# Substitutions in an antibody Fv against a betaproteobacterial calcium-binding protein

Target, a calcium-binding protein from Betaproteobacteria: MRRPCLGNDLLDGGAGNDTYRFSRGDGQDSIWESDTTVGNQEVLSFDSTVAYDQLWFKTVGNNLEVSVIGTTDKLTVSNWYVSSQWHVEQVAASDKILVDTQVQALVDAMASMTPPPLGQTALSSAQVSALQPVLASSWQ

Starting Fv, numbered sequentially along each chain: VH: EVQLVESGGGLVQPGGSLRLSCAASGFTLSDYGIHWVRQAPGKGLEWVAGIIAGSGRTYYADSVKGRFTISADTSKNTAYLQMNSLRAEDTAVYYCARGYSRTSRSFLYWGQGTLVTVSS VL: DIQMTQSPSSLSASVGDRVTITCRASQFVNKFFLAWYQQKPGKAPKLLIYGASNLQSGVPSRFSGSGSGTDFTLTISSLQPEDFATYYCQQVYLLPYTFGQGTKVEIK

Folding the sequences together gives this model.
């Protein structure tokens, strides 16, 4: 399944799938791969409405959560911290791309901060100032 | 330094089979994606199949799914395309190509191609 | 499937001309999965541009790419005699990975 449904869905990359799409309004979804050959060249892609600086990265248990700021929309990549074989290899925003090895720098920087509240669709000036170095060094 | 060399093309009757080889040198096959792209005479390029050699994950165009099988033998640094139930529309030059890196899907290196002709 | 449509199908230009080739996708393609290739008669294709705008190492700087969403452009800023070839765009965003039908560039 390459496209999440609206609402809380479990996404399975399965054989033959290589791009997971996520859009504003998709709600809260999860990705996991059901076989141990994970490590394919998989991509988590956001649509044209989500820029790189509108994504928030968070660790929850063994999982990586990627949220669209100011909304309840989030995508959970299951077992991210169990092994790198469960990673998507790239995260593509509308305007920049992130490789999996750069994700942790964003998680660490954002963990020291309060996430944008519901309804805040852009980073505040203070958030931009605090995050700019890691955003610039991580996103391509 | 990096080379891909296709072999195994030829003339075959409809319904026949051929196995194409893509011998790789100058890099370790298991670190990259390997793809087959075909070009019918006077026509454009068509992606046919891909394999991530390290994981063994495979992908196919709908036009060949169920008839073609891509595989890799990392001990021989070689990828293969087994083509069964061949049809006239499969007539083409078949190229193998390598992805830019483990994560890049753009085709940086190409072989020179091997011609497959399906004709009665 | 994502259809990739190139325009024009062919063109003739003089050495030194600026040449623009467009590629339109039938649906959204994240630009990081858009590539351009050059193919000369009897040869395999050669990667020019990856990620819509990134110039591949060893490719002359007169080549450039731009675009996002559904509309992408390859530009040759000053056409040279060795640029006679057919040019293809390709999306590697969603399977099957599809090419445009090609644009043949002829040097006057």
């Amino acid at each position: 399944m390459r496209r999440p449904c609206l609402g809380n869905d479990l996404l399975d990359g399965g054989a033959g799938n290589d791009t997971y799409r996520f859009s504003r309004g998709d709600g809260q979804d999860s990705i996991w791969e059901s076989d141990t050959t994970v490590g394919n060249q998989e991509v988590l892609s956001f649509d044209s409405t989500v820029a790189y600086d509108q994504l928030w990265f968070k660790t929850v248990g063994n999982n990586l959560e990627v949220s669209v700021i100011g909304t309840t929309d989030k995508l959970t990549v299951s077992n991210w911290y169990v092994s790198s074989q469960w990673h998507v290899e790239q995260v593509a925003a509308s305007d920049k791309i992130l490789v999996d090895t750069q994700v942790q720098a964003l998680v660490d920087a954002m963990a020291s901060m309060t996430p944008p509240p519901l309804g805040q669709t852009a980073l505040s000036s203070a958030q931009v100032s605090a995050l700019q170095p890691v955003l610039a060094s991580s996103w391509q | 330094e990096v080379q891909l060399v296709e072999s195994g093309g030829g003339l075959v009757q409809p319904g026949g089979s051929l196995r194409l080889s893509c011998a790789a040198s100058g890099f370790t096959l298991s670190d990259y994606g390997i793809h087959w792209v075909r070009q019918a005479p006077g026509k454009g390029l068509e992606w046919v199949a891909g394999i991530i050699a390290g994981s063994g994950r495979t992908y196919y165009a709908d036009s060949v799914k169920g008839r073609f099988t891509i595989s890799a033998d990392t001990s021989k640094n070689t990828a293969y395309l087994q083509m069964n139930s061949l049809r006239a529309e499969d007539t083409a030059v078949y190229y193998c190509a390598r992805g830019y890196s483990r994560t890049s899907r753009s085709f940086l290196y190409w072989g020179q191609g091997t011609l497959v002709t399906v004709s009665s | 499937d994502i259809q990739m449509t190139q325009s024009p199908s062919s063109l003739s230009a003089s050495v030194g001309d600026r040449v623009t080739i467009t590629c339109r996708a039938s649906q959204f393609v994240n630009k990081f999965f858009l590539a351009w290739y050059q193919q000369k008669p009897g040869k395999a294709p050669k990667l020019l541009i990856y990620g819509a705008s990134n110039l591949q190492s060893g490719v002359p700087s007169r080549f450039s790419g731009s675009g996002s969403g559904t509309d992408f452009t390859l530009t040759i800023s000053s056409l040279q005699p060795e640029d006679f070839a057919t040019y293809y765009c390709q999306q590697v965003y969603l399977l099957p990975y599809t090419f445009g039908q090609g644009t043949k560039v002829e040097i006057k």

All structures and binding effects were computed predictions, not experimental measurements.

1. Following light Phe28Tyr and Tyr97His, the complex was predicted to be more stable than the starting one. In CDR-L1, Tyr28 stayed against target Ser48 but left Asp47. In CDR-L3, His97 kept the hydrogen bond to target Asp18 without the packing that tyrosine had provided, while light Leu95 gained contact with target Gly16. These small shifts did not clearly explain the gain. The mutant became the running best.

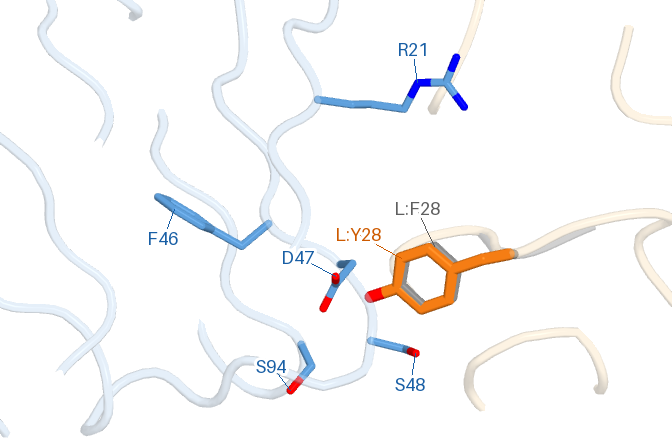
Light Phe28Tyr near target Asp47 and Ser48, with the old side chain gray, the new one orange and target residues blue. In every panel, a dashed line is a polar contact in that particular model; the description keeps to bonds found in a majority of the models.

2. Predicted binding after heavy Arg57Tyr and Tyr59Thr, both in CDR-H2, was weaker. Arg57 had formed salt bridges with target Glu33 and Glu42; tyrosine instead lay against target Ala15 and Asn40 and hydrogen-bonded to the Gly16 backbone. Thr59 lost the contact with target Asp18. Neutral contacts apparently compensated poorly on this acidic surface, and the mutant was dropped.

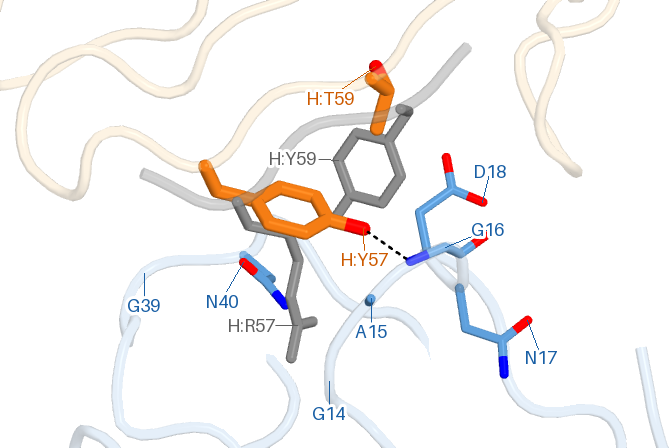
Heavy Arg57Tyr and Tyr59Thr near target Ala15, Gly16, Asp18 and Asn40.

3. Heavy Arg105Lys and light Phe33Val were examined together. Predicted binding was greatly diminished, and the mutant could not be placed reliably on the target. In the running best, which was retained, Arg105 of CDR-H3 formed a salt bridge with target Asp18 and hydrogen bonds to Thr19 and the Asp18 and Gln41 backbones. Phe33 covered target Val43 and Ile97. Lysine's single amino group probably could not reproduce the guanidinium network, and valine offered less hydrophobic reach.

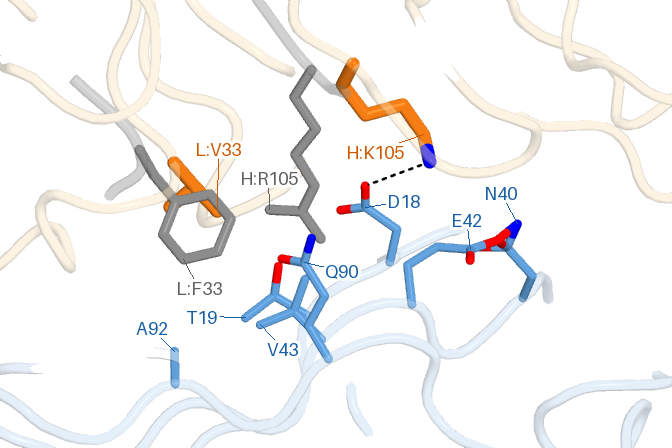
Heavy Arg105Lys and light Phe33Val near target Asp18, Thr19 and Val43.

4. Carrying heavy His35Gln, heavy Ile52Ser and light Phe33Met, the binder formed a weaker predicted interaction than the running best. Neither residue at heavy 35 engaged the target consistently. Ser52 only grazed target Gln41, where isoleucine had rested, and Met33 retained target Val43 but lost Ile97. Reduced packing was a plausible cause, and none of the substitutions was kept.

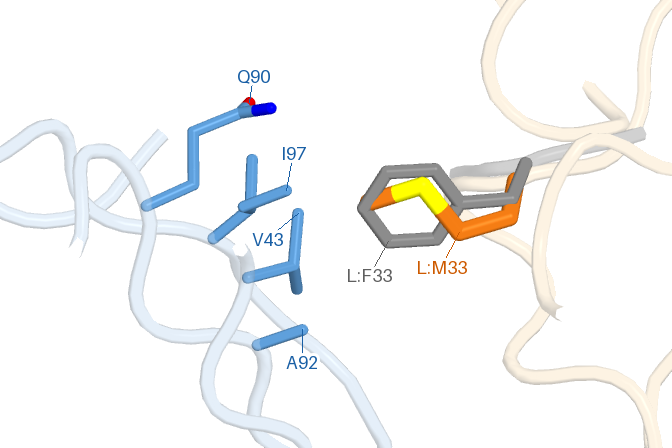
Light Phe33Met near target Val43 and Ile97.

5. Heavy Thr103Tyr with light Tyr93Leu and Leu94Ile probably improved binding, according to the prediction. In CDR-H3, Thr103 had rested against target Glu89 alone; tyrosine extended across Glu89, Gln90 and Val99 and hydrogen-bonded to Asp100. Leu93 kept the backbone hydrogen bond to target Thr19 but lost Ser45, and Ile94, like leucine, contacted target Thr19 and Arg21. The broader reach of Tyr103 was the likeliest benefit, although it was not isolated. All three substitutions were carried forward.

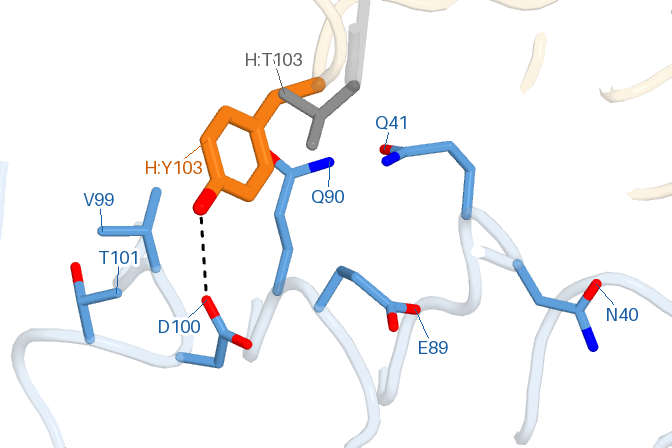
Heavy Thr103Tyr near target Glu89, Gln90, Val99 and Asp100.

6. For light Leu93Tyr and Leu95Phe, the predicted consequence was improved binding. The restored Tyr93 lay across target Thr19, Arg21 and Ser45 and recovered the hydrogen bond to Ser45, which leucine's side chain cannot form. Phe95 remained against target Asp18 but left Gly16. Heavy Tyr100 and the heavy Ser101 backbone also engaged target Gln41, as heavy Ile52 withdrew from it. This mutant became the running best.

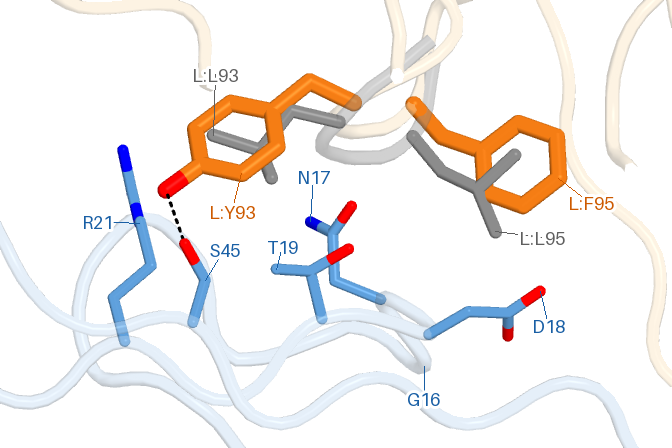
Light Leu93Tyr and Leu95Phe near target Asp18, Thr19, Arg21 and Ser45.

7. Following light Asn30Tyr, Phe32Glu and Phe33Met, the complex was predicted to be far less stable, and its geometry was uncertain. Asn30 had hydrogen-bonded to the target Ala93 backbone, while the two phenylalanines had covered target Val43, Asp95, Lys96 and Ile97. Removing both rings and placing a carboxylate near Asp95 may have disrupted this CDR-L1 patch. The running best was unchanged.

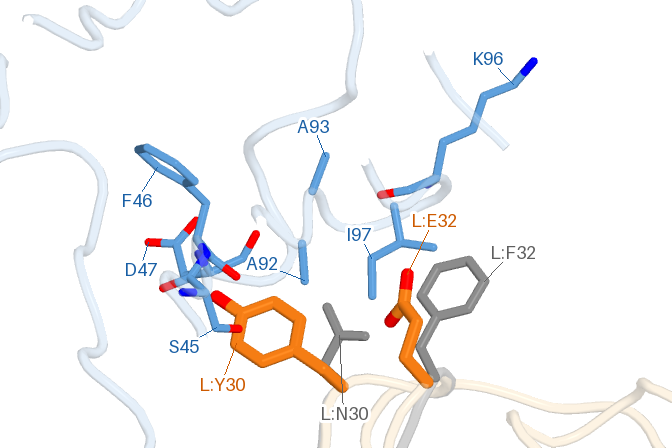
Light Phe32Glu and Asn30Tyr, laid onto the earlier design's pose, near target Ala93, Lys96 and Ile97.

8. Predicted binding after heavy Ser55Asn, light Tyr28Phe and light Phe95Trp was about the same. Asn55, like serine, only brushed the target loop around Thr37. Phe28 added target Asp47 to its Ser48 contact, and Trp95 exchanged packing against target Asp18 for a hydrogen bond. Elsewhere, heavy Arg57 lost its salt bridge to target Glu42, and light Phe33 lost target Ile97. Gains and losses may have cancelled, and the running best stood.

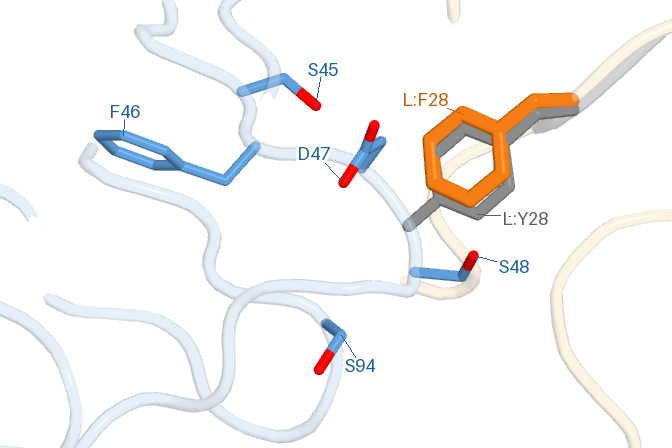
Light Tyr28Phe near target Asp47 and Ser48.

9. Heavy Tyr103Thr and light Phe95Leu were examined next. Predicted binding was diminished by these reversions. Thr103 made only marginal contact with target Glu89 and Gln90 and reached neither Val99 nor Asp100. Leu95 still met target Asp18 and added Asn17, but heavy Tyr100 and Ser101 lost target Gln41. The result suggested that at least one of the two aromatic residues was useful, and both were retained.

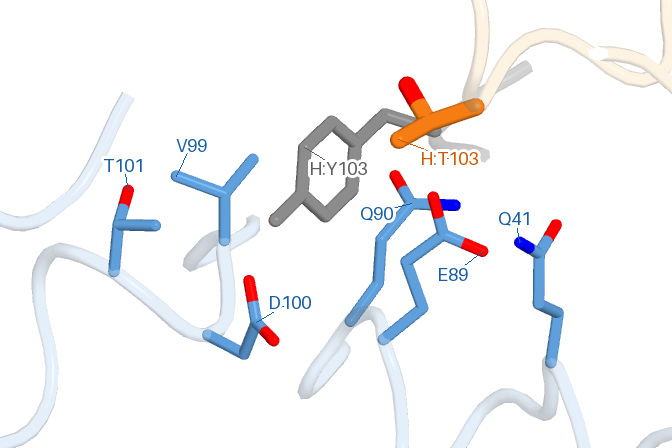
Heavy Tyr103Thr near target Glu89, Gln90, Val99 and Asp100.

10. Carrying light Tyr28Phe and Tyr93Arg, the binder formed a far weaker predicted interaction than the running best, with no dependable binding orientation. Phe28 had been tolerated in mutant 8, so Arg93 was the likelier cause. It removed the ring spanning target Thr19, Arg21 and Ser45 and could have brought a positive charge beside Arg21. The mutant was discarded.

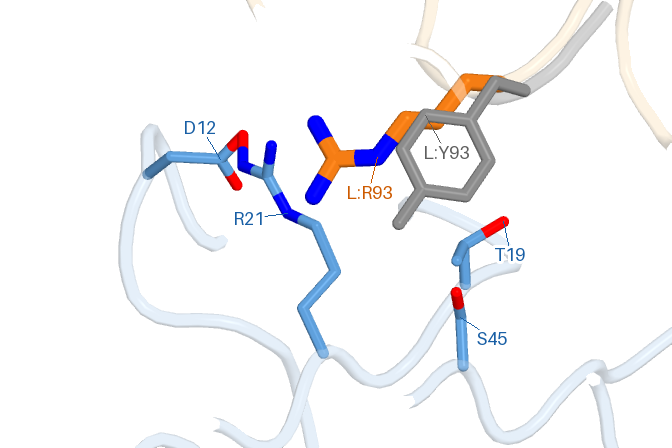
Light Tyr93Arg, laid onto the earlier design's pose, near target Thr19, Arg21 and Ser45.

11. Heavy Ile52Ser with light Asn30Leu and Tyr93Glu was predicted to impair binding severely. Ser52 gained a hydrogen bond to target Asn40, whereas Leu30 traded the hydrogen bond to the target Ala93 backbone for contact with Ala92. Glu93 preserved the hydrogen bonds to target Thr19 and Ser45 and formed a salt bridge with Arg21, but lost tyrosine's packing. The new polar contacts apparently could not offset the losses, and the mutant was set aside.

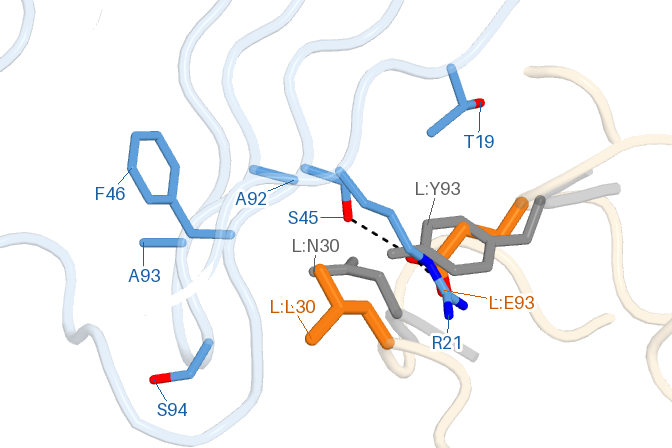
Light Tyr93Glu and Asn30Leu near target Thr19, Arg21, Ser45, Ala92 and Ala93.

12. For heavy Tyr59Ser and light Tyr93Gln, the predicted consequence was much worse binding. Ser59 lost the hydrogen bond to target Asp18, and Gln93 kept only its backbone bond to target Thr19. Heavy Tyr100, Ser101 and Arg102 all lost their contacts with target Gln41, suggesting that the disturbance extended to CDR-H3. Both tyrosines stayed in the running best.

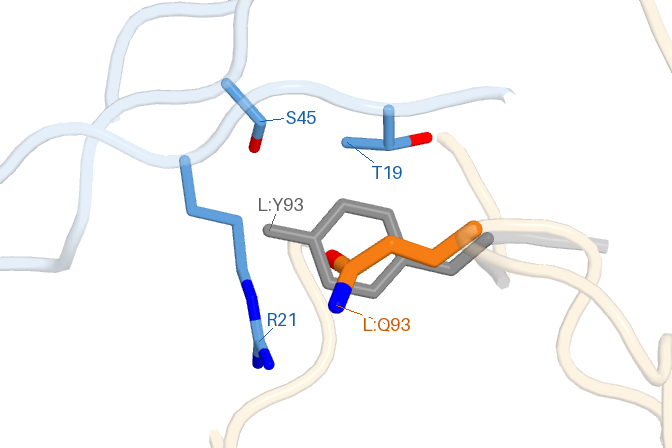
Light Tyr93Gln near target Thr19, Arg21 and Ser45.

13. Following light Tyr28Phe and Phe95Tyr, the complex was predicted to be less stable. Phe28 again reached target Asp47 as well as Ser48, and Tyr95 rested against target Asp18 as phenylalanine had. These contacts did not explain the decline, although heavy Tyr100 and Ser101 again disengaged from target Gln41. Neither substitution was adopted.

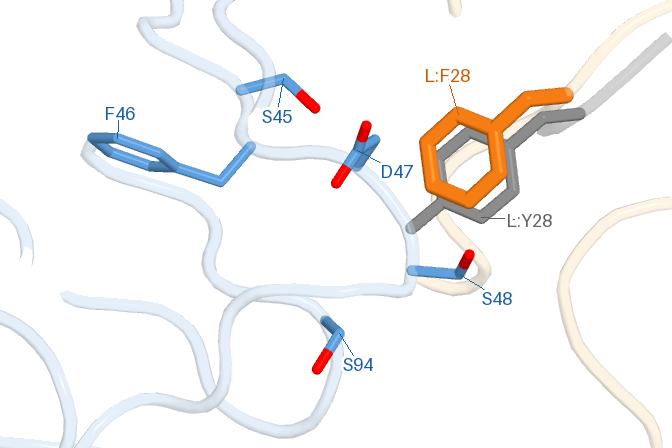
Light Tyr28Phe near target Ser45, Asp47 and Ser48.

14. Predicted binding after heavy Ser55Tyr and light Tyr28Phe was weaker. Tyr55 spread over target Asp35, Thr37 and Asn40, a loop that serine had scarcely reached, and Phe28 behaved as before. Heavy Arg102 gained a salt bridge with target Glu89, but heavy Tyr100 and Ser101 lost target Gln41. The added bulk may have displaced more useful contacts, and the running best was kept.

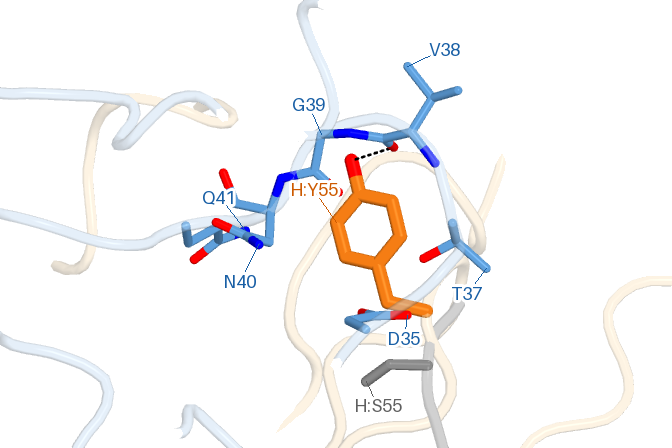
Heavy Ser55Tyr near target Asp35, Thr37 and Asn40.

15. Heavy Ser55Gly, heavy Tyr103Thr and light Ile94Gly were examined together. Predicted binding was greatly diminished. Position 55 remained peripheral, Thr103 retained only a faint contact with target Gln90, and Gly94 lost the packing against target Thr19 and Arg21. Smaller side chains probably left two separate patches uncovered, and the glycines may also have loosened their loops. The mutant was not kept.

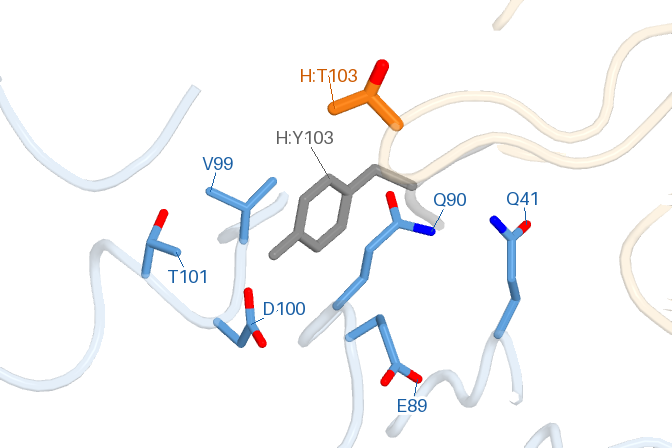
Heavy Tyr103Thr near target Gln90, Val99 and Asp100.

The best design overall was mutant 6, which carried heavy Thr103Tyr and light Phe28Tyr, Leu94Ile, Leu95Phe and Tyr97His. It was predicted to bind far better than the starting Fv, with a confidently modelled interface.

Final sequence: VH: EVQLVESGGGLVQPGGSLRLSCAASGFTLSDYGIHWVRQAPGKGLEWVAGIIAGSGRTYYADSVKGRFTISADTSKNTAYLQMNSLRAEDTAVYYCARGYSRYSRSFLYWGQGTLVTVSS VL: DIQMTQSPSSLSASVGDRVTITCRASQYVNKFFLAWYQQKPGKAPKLLIYGASNLQSGVPSRFSGSGSGTDFTLTISSLQPEDFATYYCQQVYIFPHTFGQGTKVEIK

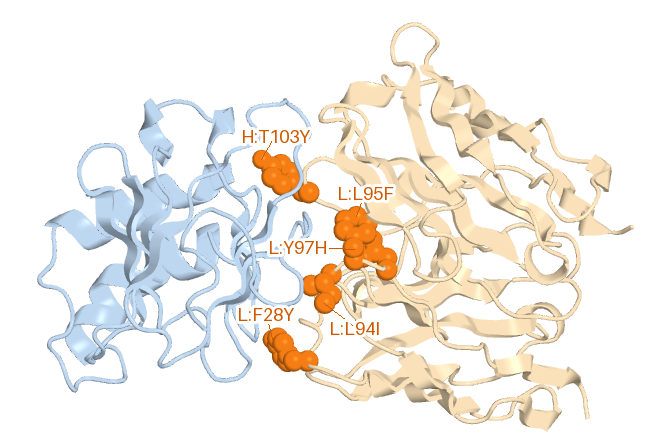
The whole final complex, with the target pale blue, the binder pale orange and side chains that differ from the start as orange spheres.

Because substitutions were always combined, preferences at individual positions remained inferences. Around target Asp18, Gln41 and Glu42, the predictions favored hydrogen-bond donors and positive charge: arginine at heavy 57 and 105 and tyrosine at heavy 59 and 100, supported by backbone bonds from heavy Ser101 and Arg102 to Gln41. At heavy 103 they favored a tyrosine long enough to cover target Val99 and reach Asp100.

On the light chain, the predictions favored Asn30 against the target Ala93 backbone and phenylalanines at 32 and 33 over target Val43 and Ile97. Target Thr19, Arg21 and Ser45 were best served by tyrosine at light 93, which combined packing with hydrogen bonding, beside a branched hydrophobic residue at 94. Light Phe95 lay against target Asp18, where tryptophan also appeared tolerable. The predictions disfavored mutants with charged residues or glutamine at light 93, lysine at heavy 105, non-aromatic residues at light 32 and 33, smaller side chains at heavy 59, heavy 103 or light 94, or a bulky ring at heavy 55.